Designing a minibinder against an HNH endonuclease motif protein

A loop tyrosine, flanked by a histidine and a methionine, marks the site on our target, an HNH endonuclease signature motif containing protein from an uncultured Cellulosilyticum species. All structures and binding effects here are computed, and none is measured.

Target sequence: MDYKECYGCRKMMPKSNKGCYCPECRGSITESKKQYSVKAETEKVYKSDQWRRTKEEALKRSHYMCEVCEHMGIVKRADAVHHIIKVADGNNSTHFDLNNLVCVCDKHHRKIEGLNKNELIGYLSDLLG

Starting binder, 87 residues: MSELEEEILRVAREVAEDDSPFSSLKEEKTRLFDLVVEYLEEAGVIDREDSSEEIFDAVQQFYEIKRRTPGDREAFAEEFLRYLMSQ

Predicted structure:
Amino acid sequence: MDYKECYGCRKMMPKSNKGCYCPECRGSITESKKQYSVKAETEKVYKSDQWRRTKEEALKRSHYMCEVCEHMGIVKRADAVHHIIKVADGNNSTHFDLNNLVCVCDKHHRKIEGLNKNELIGYLSDLLG
Amino acid sequence: MSELEEEILRVAREVAEDDSPFSSLKEEKTRLFDLVVEYLEEAGVIDREDSSEEIFDAVQQFYEIKRRTPGDREAFAEEFLRYLMSQ
Repeated sequence: MDYKECYGCRKMMPKSNKGCYCPECRGSITESKKQYSVKAETEKVYKSDQWRRTKEEALKRSHYMCEVCEHMGIVKRADAVHHIIKVADGNNSTHFDLNNLVCVCDKHHRKIEGLNKNELIGYLSDLLG
Repeated sequence: MSELEEEILRVAREVAEDDSPFSSLKEEKTRLFDLVVEYLEEAGVIDREDSSEEIFDAVQQFYEIKRRTPGDREAFAEEFLRYLMSQ
């Protein structure tokens, strides 16, 4: 039976296999292409005029304050506007929805940046009401 | 006193009655800061498109004046308007 080398992992596979990659490596390439496409679409949202306007509306709604600090009784300027449903996980109806945005200072931005959706909703539960 | 200044005093008295800094009277606070933007724009202090620094400064003064005028909505409103007039 004739064999050929996978271009990705160098493991031998049957010559009947379609293409140059074994099924495992083909799956990894597909996932990489998917991640690149999501990154490109996310960048388009953040560069859009609609995002610029939506971001400013969110800041005006919060009076340019960090909403987490405000809930704690502290006046602190917002440094970022954060999506509750991240751009990578959402669509145009969540990207520009003011109810999907929270204004935060650098400290709270760093704290929430690593949270997944459920963790973030739990953290912000009093603000989201 | 102008019509705008009288409205600022009226709304400032209303929001001063809220002793909670965190949650209530959000619509009234938004109304007040909309009037602040209008006032500062009319005075030539700001451009409405580029006013974030002045709005945040007004928010800081709102809370600072509220702290030093506890329970005195008239003193709060007069001091807040005086701050705006000095800008």

The binder's third helix lies across target His63, Tyr64, Met65, Val75, Lys76 and Arg77, with further contacts from its second helix and the preceding loop. Each step makes substitutions in the parent sequence, the best binder so far, and is judged against it.

1. How does Phe33Asn+Glu53Asp+Tyr63Trp compare with the parent sequence? Its predicted affinity falls short. Phe33, in the second helix, packed on target His63; in the third, Glu53 paired with target Arg77 and Tyr63 lay against target Met65 and Val75. The variant has no reliable pose, and the three substitutions cannot be separated.

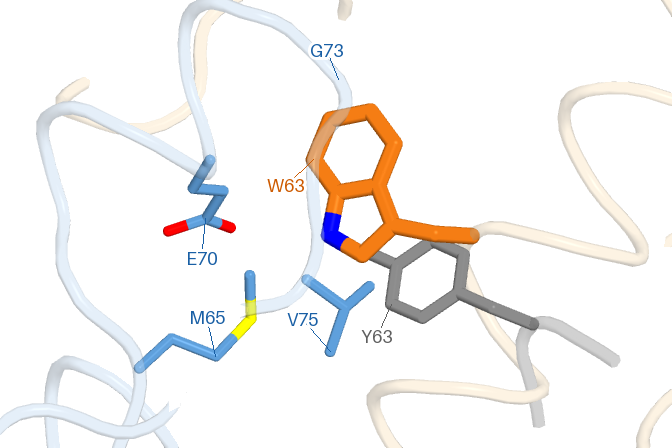
Tyr63Trp near target Met65, Glu70 and Val75, with the old side chain gray, the new one orange and the target's residues blue. In every panel, a dashed line is a polar contact in that particular model; some don't hold up in repeat predictions, and the text doesn't count them.

2. Is Ser52Lys harmful or helpful? Harmful, the model suggests. Ser52, early in the third helix, touched target Tyr64 and hydrogen-bonded to Arg77. With lysine the binder's placement becomes uncertain, perhaps because a long side chain cannot stand in for a compact hydroxyl.

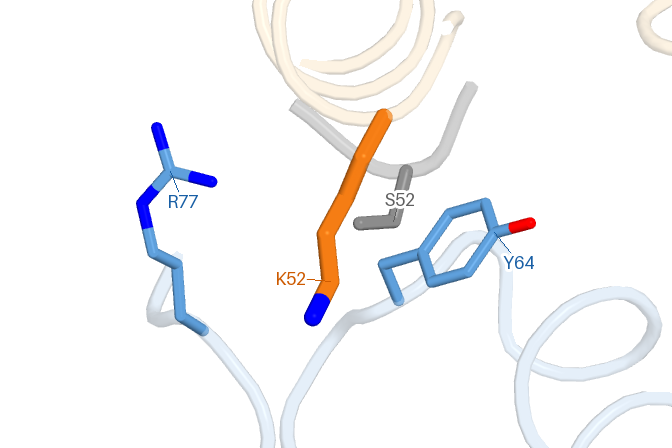
Ser52Lys beside target Tyr64 and Arg77.

3. Is complex formation favoured or disfavoured by Phe22Tyr+Ile55Glu+Tyr63Arg? Strongly disfavoured, by prediction. Loop residue Phe22 rested on target Glu70 and Gly73, and third-helix Ile55 on target Tyr64. No dependable pose emerges. Placing charges at 55 and 63, which both provided packing, is a plausible cause.

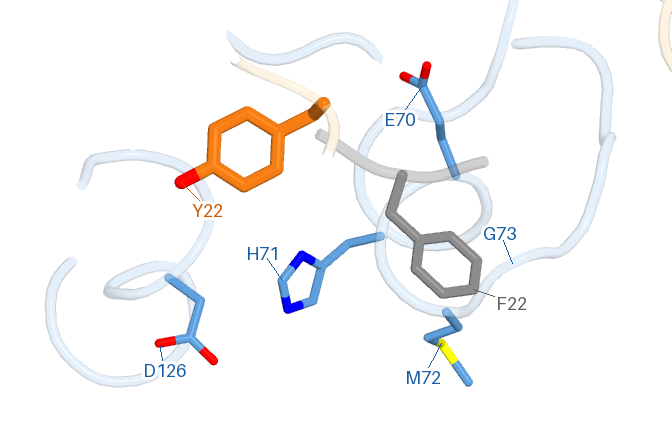
Phe22Tyr, overlaid on the parent's pose, near target Glu70, His71 and Gly73.

4. How does Val59Ala measure up? It outperforms the parent in predicted affinity and is carried forward. Third-helix Val59 touched target His63 and Met65, whereas alanine touches only Met65. Yet binder Gln60 now reaches target Val75, and binder Tyr63 reaches Glu70. A smaller side chain may let the helix settle closer.

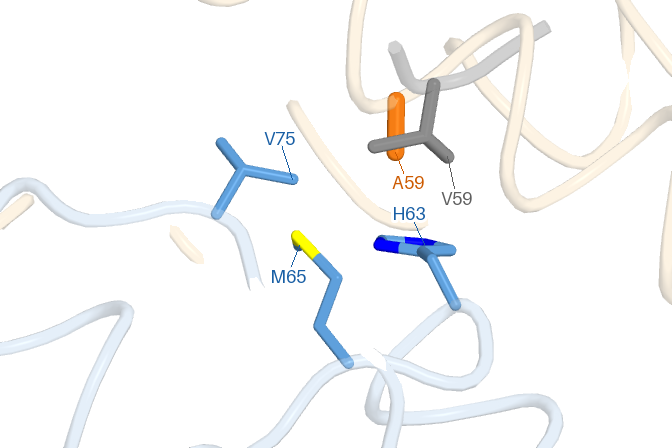
Val59Ala among target His63, Met65 and Val75.

5. Does Tyr63Asn hurt or help? It hurts badly, according to the model. The tyrosine spanned target Met65, Glu70 and Val75 and hydrogen-bonded to Glu70. Asparagine yields no convincing pose; although it can form hydrogen bonds, it probably lacks the necessary reach and broad ring surface.

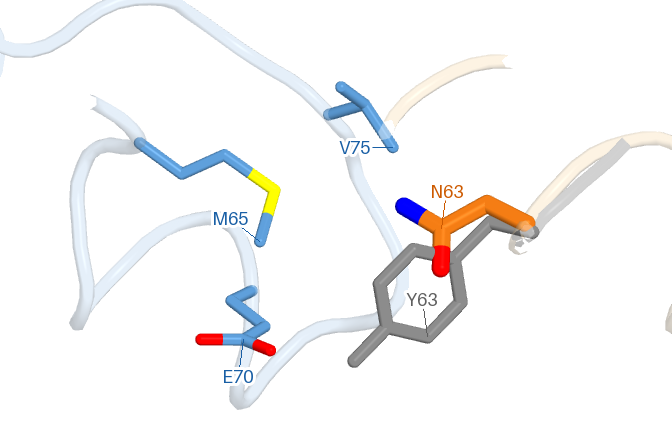
Tyr63Asn, overlaid on the parent's pose, with target Met65, Glu70 and Val75.

6. Does Glu53Lys+Ile55Val favour or disfavour the complex? Neither; predicted formation is about the same, and the parent stays. Valine preserves isoleucine's packing on target His63 and Tyr64. Lysine gives up the salt bridge and only grazes target Arg77, suggesting that this charge pair is dispensable.

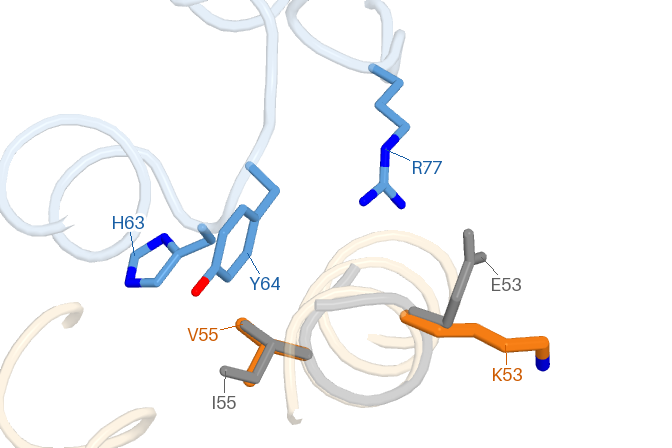
Glu53Lys and Ile55Val opposite target His63, Tyr64 and Arg77.

7. Where does Phe22Ser+Ser23Pro+Gln60Val stand against the parent? Its predicted affinity is higher, so all three substitutions are kept. Position 22 loses its contact, by now with target His71, and position 23 makes no lasting contact either way. Val60 packs on target Val75 as glutamine did. A more hydrophobic contact there could help, as could proline stiffening the start of the second helix, but neither is tested alone.

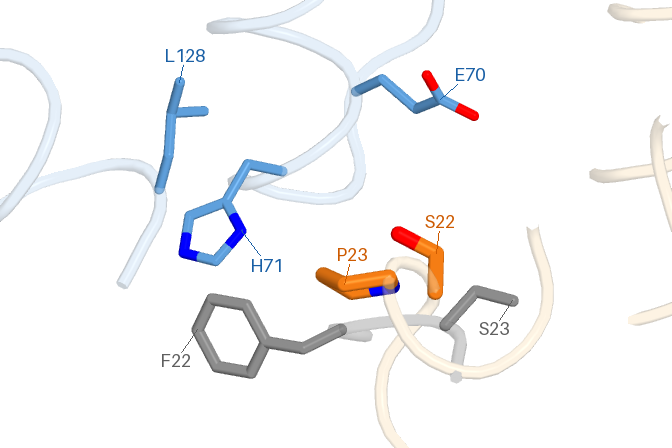
Phe22Ser and Ser23Pro near target Glu70 and His71.

8. Is Ser52Ile+Phe56Tyr damaging or beneficial? Very damaging, in the prediction. Third-helix Phe56 sat at the centre of the interface, against target Tyr64, Met65, Val75, Lys76 and Arg77. The variant finds no trustworthy pose. Tyrosine may push a hydroxyl into a snug space, while isoleucine cannot make serine's hydrogen bond to Arg77; either could be responsible.

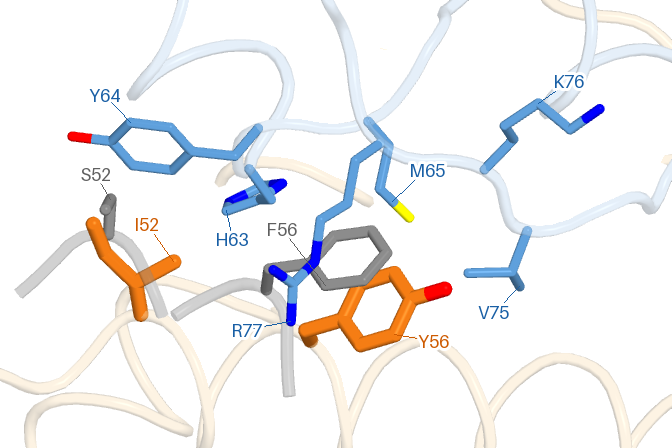
Ser52Ile and Phe56Tyr facing target Tyr64, Met65, Val75, Lys76 and Arg77.

9. Is association favoured or disfavoured by Thr30Ser+Glu53Asp? Favoured, the model says, and this becomes the parent sequence. Second-helix Thr30 had by now lost its hydrogen bond to target His63, and serine only brushes that residue. The shorter aspartate retains the salt bridge to target Arg77. These contacts do little to explain the gain.

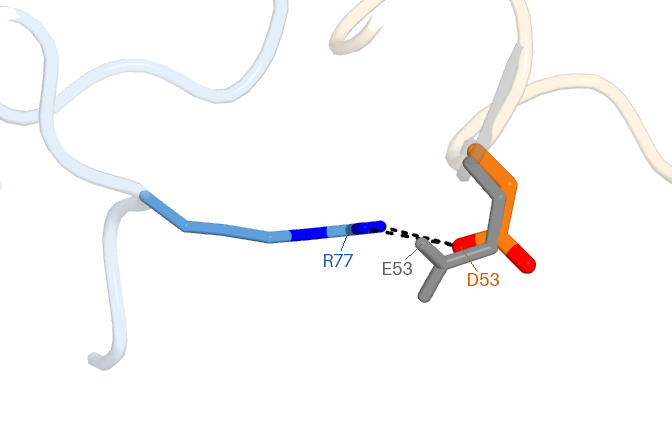
Glu53Asp next to target Arg77.

10. How does Ser52Val+Tyr63Thr compare? It falls far short in predicted affinity. Val52 still touches target Tyr64 but cannot hydrogen-bond to Arg77. Thr63 keeps only target Val75, losing Met65 and Glu70. Two hydrogen bonds and some packing disappear together, which likely explains the drop.

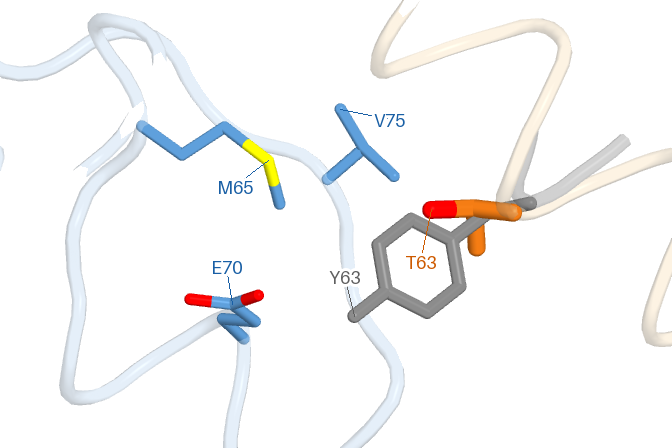
Tyr63Thr with target Met65, Glu70 and Val75.

11. Is Met85Arg harmful or helpful? Neither, apparently: predicted binding is similar, and the substitution is not kept. This fourth-helix position has no steady contact with the target before or after, so the new charge seems to have nothing to act on.

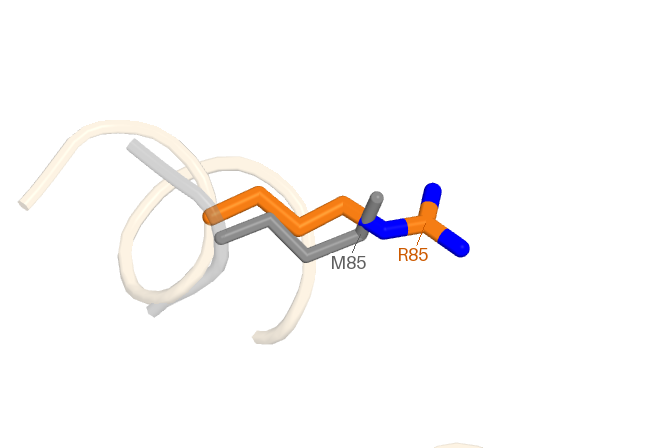
Met85Arg, with no target residue close enough to draw.

12. Is the complex favoured or disfavoured by Asp53Trp+Ile55Ser? Heavily disfavoured, as modelled, with no reliable pose. Asp53 paired with target Arg77, and Ile55 packed on target His63 and Tyr64. Since step 6 tolerated losing the salt bridge, tryptophan's bulk or the loss of hydrophobic packing at 55 is the likelier cause.

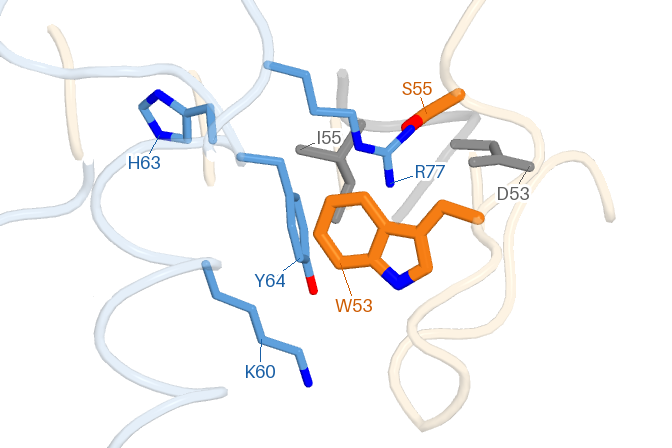
Asp53Trp and Ile55Ser, overlaid on the parent's pose, near target His63, Tyr64 and Arg77.

13. How does Arg48Val fare against the parent? It matches its predicted affinity closely, so arginine stays. Either residue, in the loop before the third helix, makes only glancing contact with target Lys60. The side chain here appears to matter little.

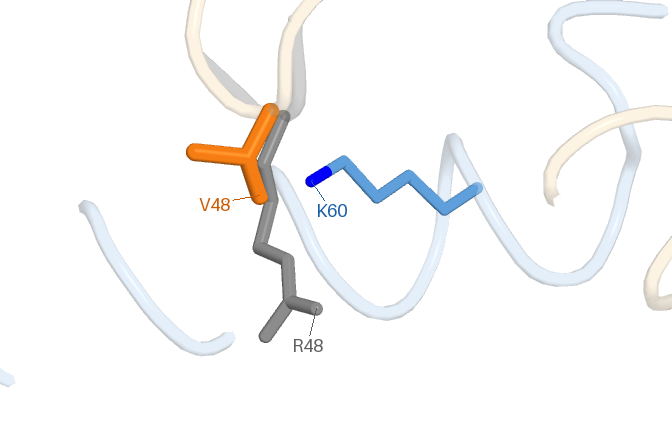
Arg48Val near target Lys60.

14. Does Phe56Asn harm or help? The model predicts severe harm and no longer places the binder with confidence. A small polar amide probably cannot replace the ring's packing on target Tyr64, Met65 and Val75 and along Lys76 and Arg77.

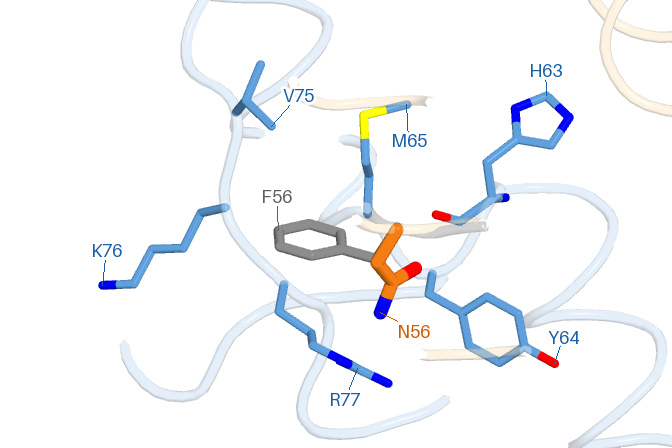
Phe56Asn, overlaid on the parent's pose, amid target Tyr64, Met65, Val75, Lys76 and Arg77.

15. Does Ser24Glu+Phe33Leu favour or disfavour binding? It favours predicted binding, and both second-helix substitutions are kept. Position 24 has no steady target contact, while leucine takes over phenylalanine's packing on target His63. Binder Pro21 and Lys26 gain contacts with target His71 and Glu70 respectively, and binder Lys29 stops packing on His63. The helix may have shifted, though neither substitution can be singled out.

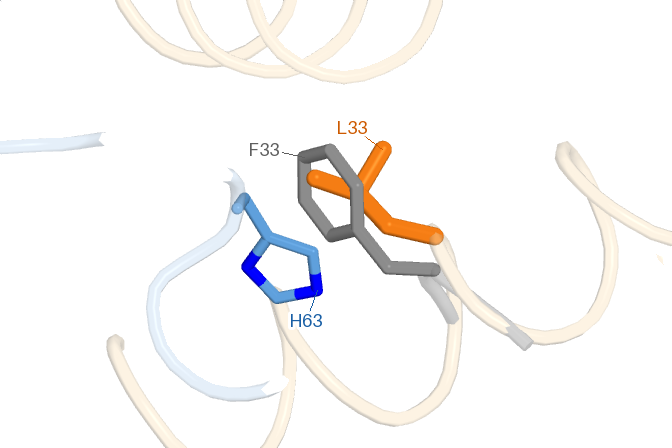
Phe33Leu against target His63.

16. How does Leu25Gly compare with the parent? Its predicted affinity is far lower. Neither residue has steady target contact, yet binder Pro21, Lys26 and Val60 lose their packing on target His71, Glu70 and Val75, while binder Asp34 gains a hydrogen bond to target His63. Glycine may loosen the second helix and the fold that positions these residues.

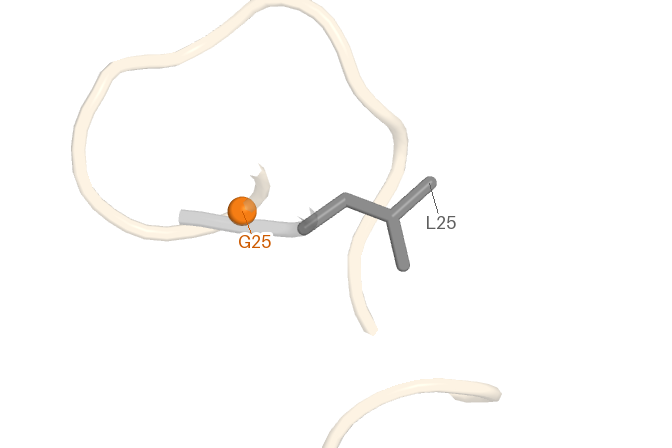
Leu25Gly, with no target residue within drawing range.

17. Is Ser52Glu+Ala59Leu harmful or helpful? Very harmful, by prediction, and no credible pose remains. Ser52 touched target Tyr64 and Arg77, and Ala59 packed on target Met65. Glutamate might be expected to attract Arg77, but both substitutions enlarge small interface residues, so crowding is a reasonable guess.

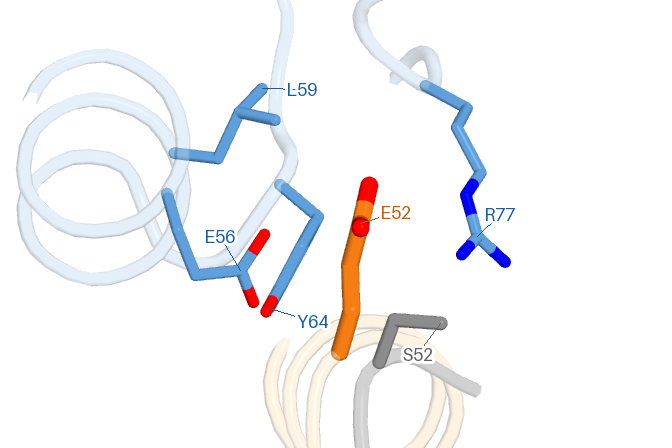
Ser52Glu, overlaid on the parent's pose, near target Tyr64 and Arg77.

The best design is the one from step 15, carrying Phe22Ser+Ser23Pro+Ser24Glu+Thr30Ser+Phe33Leu+Glu53Asp+Val59Ala+Gln60Val. Its predicted binding is far better than the starting binder's, and its interface is modelled with confidence.

Final sequence: MSELEEEILRVAREVAEDDSPSPELKEEKSRLLDLVVEYLEEAGVIDREDSSDEIFDAAVQFYEIKRRTPGDREAFAEEFLRYLMSQ

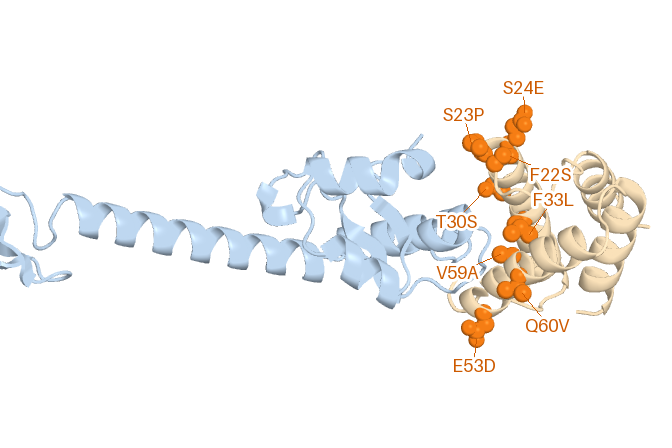
The final complex, with the target pale blue, the binder pale orange and the substituted side chains as orange spheres.

What does this target want? The predictions favour an interface carried by the binder's third helix. Phe56 supplies a hydrophobic ring amid target Tyr64, Met65, Val75, Lys76 and Arg77, and binder Tyr63 covers target Met65 and Val75 while hydrogen-bonding to Glu70. Position 52 suits a small hydroxyl facing Arg77, position 59 a small alanine against Met65, and position 55 isoleucine or valine against target His63 and Tyr64.

Around this centre, the favoured design places Val60 on target Val75, Leu33 on target His63, and Pro21, Lys26 and Lys29 by target Glu70, where Lys29 forms a salt bridge. Asp53 pairs with target Arg77, though that pairing appears optional, and binder positions 48 and 85 tolerate the changes tried.

The predictions argue against small polar residues at binder 56 or 63 and against glycine at 25. Every variant that replaces Ser52 also loses ground, as do those making 55 polar or enlarging Ala59, although most of that evidence comes from combined substitutions.